Mutating an antibody Fv against a DUF982 protein

The starting design was an antibody Fv that sat across a helical surface and an adjoining loop of its target, a DUF982 domain-containing protein from Nitrobacteraceae. All structures here were modeled, so read every effect on binding as a prediction rather than a measurement.

Target: MAWSDRFSDPIQIPNGDRIETLRDAGAYIARLPNCEYKTDAWRTATHLLIEAAEGAVSVELARFAILQAFAVEREKETLAL

Starting design: VH: QVQLQESGPGLVKPSETLSLTCTVSGFSISGEIWHWVRQAPGKGLEWLGVIESGGWTEYNTPFTSRLTISVDTSKNQFSLKLSSVTAADTAVYYCARSEQSTFAHWGQGTLVTVSS VL: EIVLTQSPDFQSVTPKEKVTITCRASQSVLTSLHWYQQKPDQSPKLLIKHASTLQSGIPSRFSGSGSGTDFTLTINSLEAEDAATYYCQQSRRSPRTFGQGTKLEIK

Antibody residues carry H: for the heavy chain or L: for the light chain and are numbered sequentially along each, while target residues have no prefix.

CDR-H1 lay along a target helix, where H:E32 formed a salt bridge with R43 and H:I33 rested against H47, L48 and E51. The carboxylate of E51 was held by H:S98, H:S101 and L:R96. CDR-H2 reached F64 on another helix, and CDR-L3 met the target loop at G55 and A56. Each mutant was built from and compared with the best design so far, called the reference.

Let's talk about L:L30V. It made little difference to predicted binding. Neither leucine nor the shorter valine kept a lasting contact with the target from this CDR-L1 position, so there was probably little to gain or lose. The reference kept leucine.

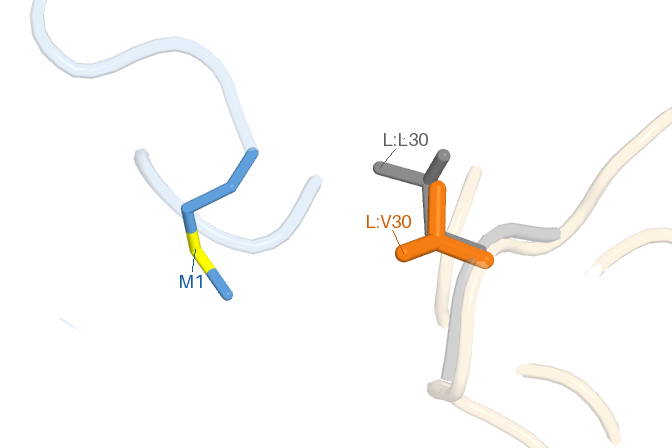
L:L30V is shown with target M1, with the old side chain in gray, the new one in orange and the target in blue. Throughout, dashed lines are the polar contacts of just the one model drawn; the description keeps to bonds found in a majority of the models.

The outcome of H:S98K was a strongly destabilized complex in the model. This CDR-H3 serine had hydrogen-bonded to E51, and with lysine the antibody could not be placed reliably. A positive charge beside a glutamate looks attractive, but the long side chain probably lacked room.

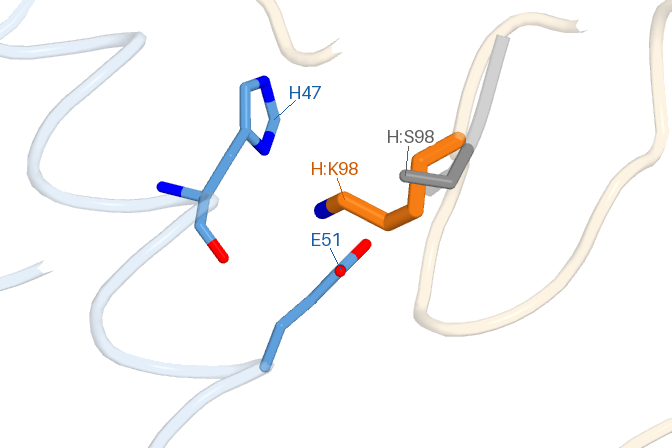
H:S98K is laid onto the reference pose beside target H47 and E51.

For the H:S98N mutant, predicted affinity declined sharply. Asparagine can donate hydrogen bonds, yet no dependable binding mode emerged when it replaced the hydroxyl that met E51. Even an amide may have been too bulky, and serine stayed.

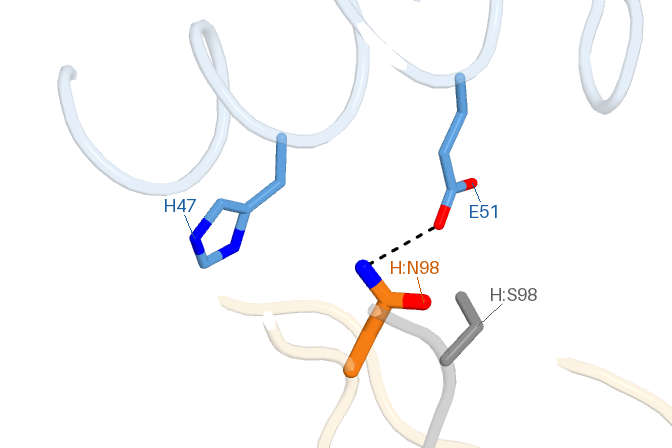
H:S98N is shown with target H47 and E51.

Consider L:S91K, which badly hurt predicted binding. In CDR-L3, the serine had nestled against A56 and shared a backbone hydrogen bond with it. The lysine mutant had no clear pose and was dropped. Backbone pairing needs a close approach, which a long side chain could have obstructed.

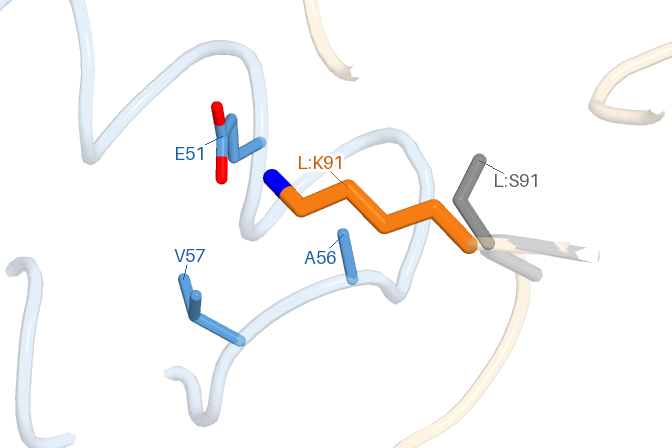
L:S91K is overlaid on the reference pose near target E51, A56 and V57.

The outcome of H:Q100S was a more stable predicted complex, and this mutant became the reference. The CDR-H3 glutamine had only grazed E51 and E54, and serine brushed the same residues along with I50. Such faint contacts did not explain the gain, though a smaller residue may have let the loop settle more easily against the helix.

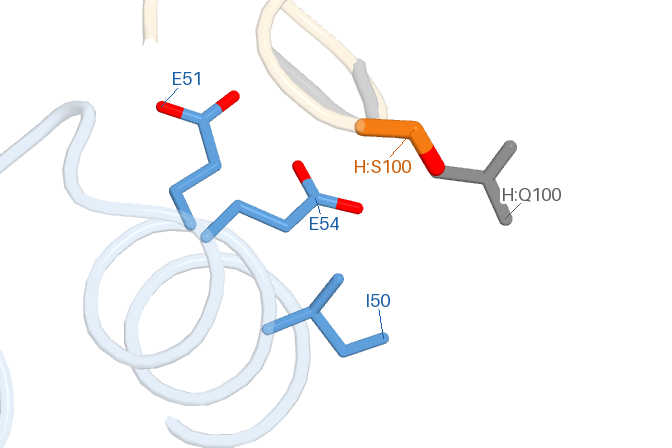
H:Q100S is shown with target I50, E51 and E54.

For the H:E52G mutant, predicted affinity improved, and the mutation was carried forward. The CDR-H2 glutamate had pressed against T44 and L48, whereas glycine only skimmed T44. Elsewhere, H:E32 gained a hydrogen bond to H47. Burying a carboxylate beside a leucine is costly, so removing it plausibly outweighed the lost packing.

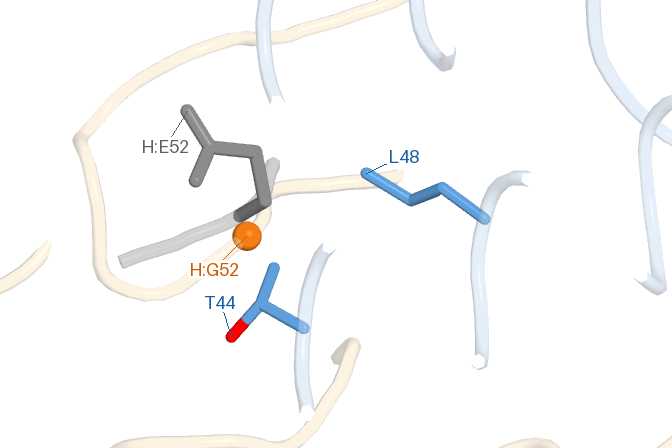
H:E52G is shown with target T44 and L48.

Let's turn to L:S94M. It hurt predicted binding severely and was not kept. The backbone of this CDR-L3 serine had hydrogen-bonded to that of G55, but with methionine the antibody's placement became uncertain. The larger, nonpolar side chain may have disturbed the close fit between the loops.

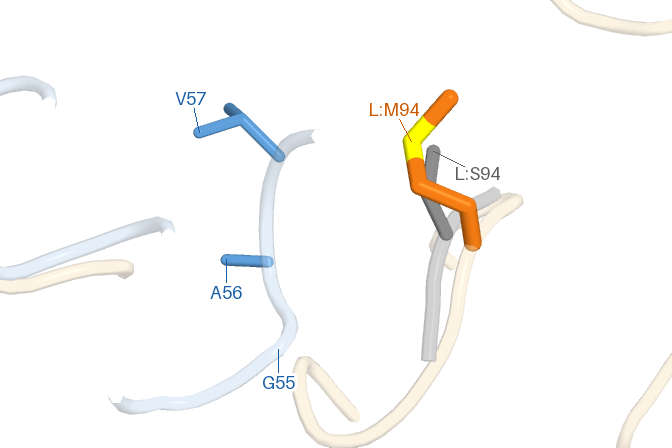
L:S94M is shown with target G55, A56 and V57.

The modeled outcome of L:R96L was a greatly destabilized complex. Arginine had reached from CDR-L3 to form a salt bridge with E51, and the leucine mutant gave no trustworthy pose. Leucine offers neither a charge nor a side-chain hydrogen bond, so E51 presumably lost an important partner.

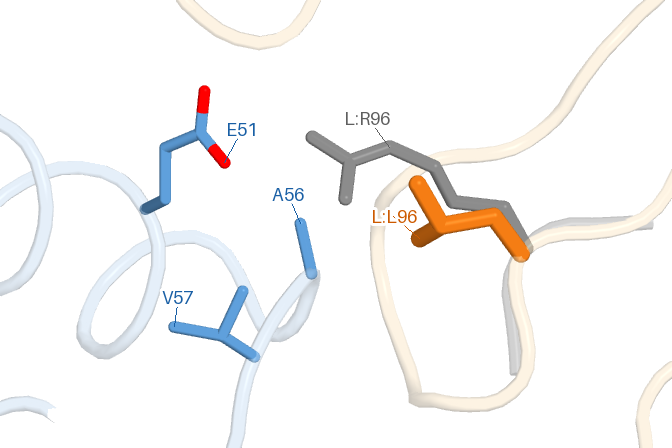
L:R96L is laid onto the reference pose near target E51, A56 and V57.

For the H:S98T mutant, computed affinity fell steeply. Threonine preserved the hydrogen bond to E51, but the H:S101 backbone lost its own bond to that residue, and H:E99 no longer lay against H47. The added methyl group probably displaced CDR-H3. Together with lysine and asparagine, this suggested a site with room for little more than serine.

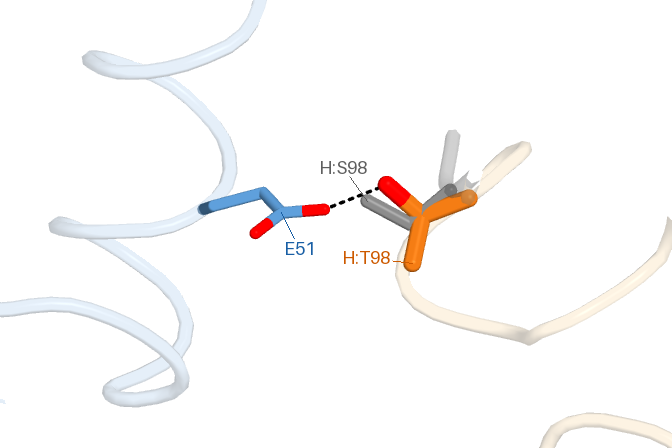
H:S98T is shown with target E51.

Take H:S100R, which hurt predicted binding. Like serine, arginine made only glancing contact with I50, E51 and E54, forming no salt bridge with either glutamate, and the packing of H:E99 against H47 was lost. Serine stayed, having outdone both glutamine and arginine, so small size seemed to matter more here than charge.

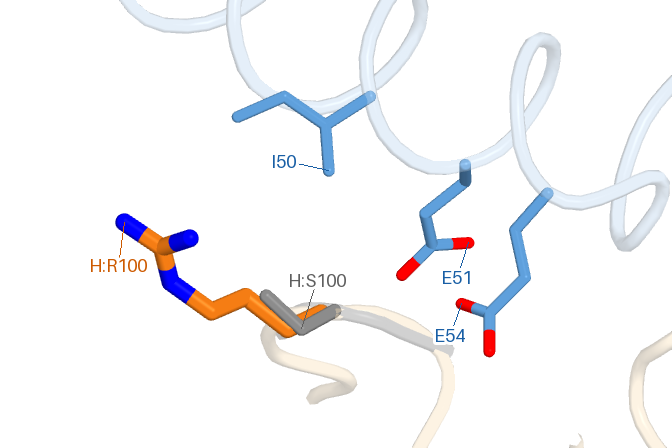
H:S100R is shown with target I50, E51 and E54.

The outcome of L:R96N was a far less stable predicted complex. The salt bridge to E51 gave way to a faint touch on A56, and H:E99 lost its seat against H47. With both a nonpolar and a neutral polar replacement faring poorly, the position appeared to need arginine's reach and charge.

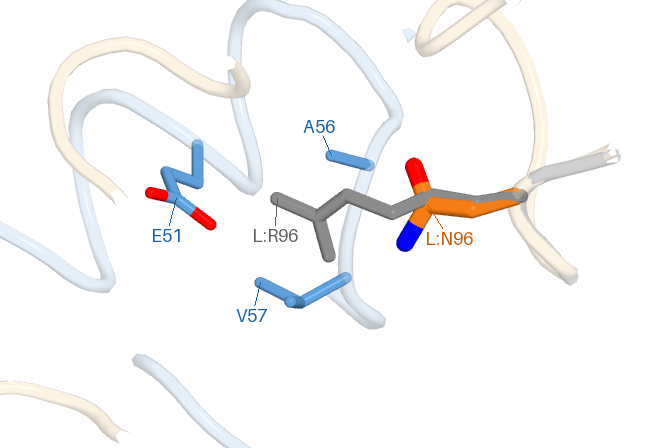
L:R96N is shown with target E51, A56 and V57.

For the H:I33F mutant, expected affinity dropped a long way. Isoleucine had fitted against H47, L48 and E51, while phenylalanine left the binding mode unresolved. Both are hydrophobic, so shape was the likelier problem: a rigid ring may not have fitted between CDR-H1 and the helix.

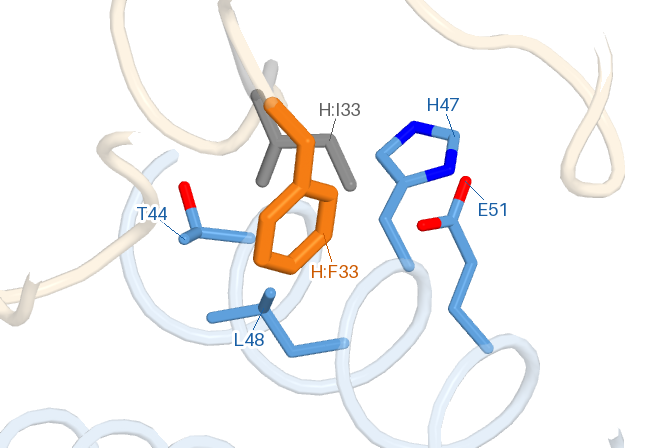
H:I33F is overlaid on the reference pose beside target T44, H47, L48 and E51.

Let's look at H:G31S. It weakened predicted binding, and glycine was retained. The CDR-H1 glycine had made a backbone hydrogen bond to T44, whereas serine leaned on D40 and R43 instead. Both H:I33 and H:E99 lost their packing against H47. Glycine allows backbone shapes that other residues resist, so the new contacts may have come at the price of a shifted loop.

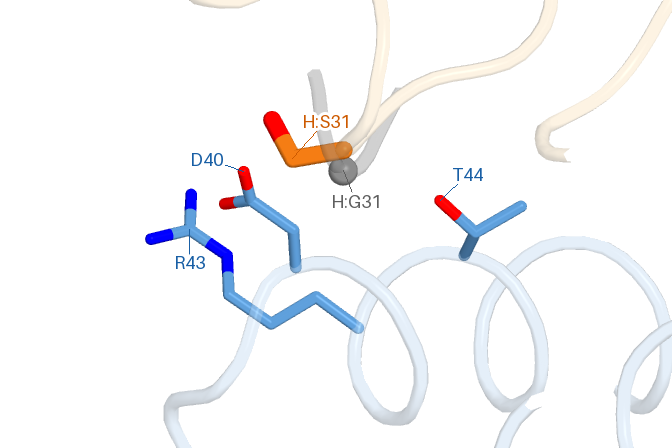
H:G31S is shown with target D40, R43 and T44.

The computed outcome of L:R93L was a strongly destabilized complex. Arginine and leucine alike scarcely reached G55 from this CDR-L3 position, so direct contacts did not account for the loss. The arginine may have supported the loop's shape or attracted the target's acidic residues from a distance.

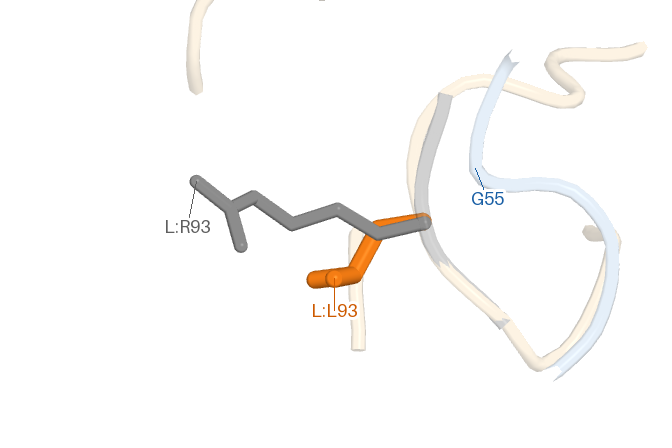
L:R93L is shown with target G55.

For the L:R93K mutant, predicted affinity held about steady, and the reference kept arginine. Lysine made the same marginal contact with G55. Set beside leucine, it suggested that a positive, or at least water-friendly, side chain was what mattered.

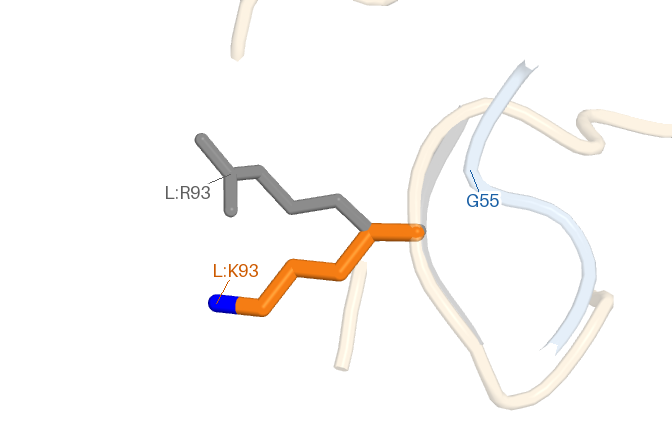
L:R93K is shown with target G55.

Let's talk about H:W56Q. It helped predicted binding, and the mutant became the reference. The CDR-H2 tryptophan had rested on F64 alone, whereas glutamine tucked in among L48, F64, A65 and Q68 and hydrogen-bonded to Q68. H:E58 also gained contact with L61, and H:S100 formed a hydrogen bond to E54. The slimmer, flexible side chain probably entered a space between the helices that the indole could not.

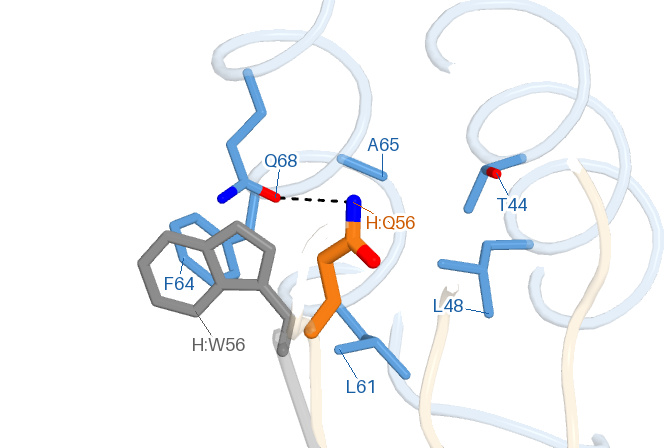
H:W56Q is shown with target T44, L48, L61, F64, A65 and Q68.

The best design overall combined H:Q100S, H:E52G and H:W56Q with an unchanged light chain. It was predicted to bind far better than the starting design, and its interface was modeled with confidence.

Final design: VH: QVQLQESGPGLVKPSETLSLTCTVSGFSISGEIWHWVRQAPGKGLEWLGVIGSGGQTEYNTPFTSRLTISVDTSKNQFSLKLSSVTAADTAVYYCARSESSTFAHWGQGTLVTVSS VL: EIVLTQSPDFQSVTPKEKVTITCRASQSVLTSLHWYQQKPDQSPKLLIKHASTLQSGIPSRFSGSGSGTDFTLTINSLEAEDAATYYCQQSRRSPRTFGQGTKLEIK

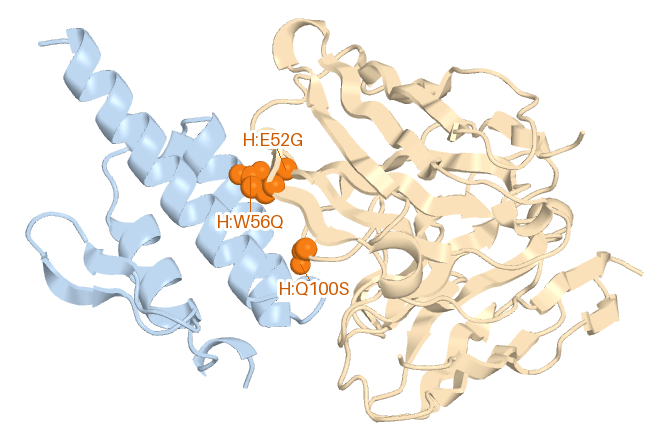
The whole final complex is shown with the target in pale blue, the antibody in pale orange and the side chains that differ from the start as orange spheres.

Against this target, the predictions favored a snug polar setting for E51: a salt bridge from the long, positive L:R96, a hydrogen bond from the small H:S98, and another from the H:S101 backbone. The serines H:S100 and H:S101 bonded to nearby E54. Along the same helix, the favored design placed acidic H:E32 against R43 and H47, with aliphatic H:I33 over H47 and L48. In CDR-H2, the models preferred glycine to glutamate at H:52 and a flexible amide at H:56 facing F64 and Q68, while H:E58 held S58.

At the target's G55 and A56, the predictions favored backbone pairing through the small L:S91 and L:S94, with arginine or lysine alongside at L:93. They disfavored removing the positive charge at L:93 or L:96, and adding bulk at H:31, H:33, H:98, H:100, L:91 or L:94, even where the larger residue offered a charge opposite to the target's.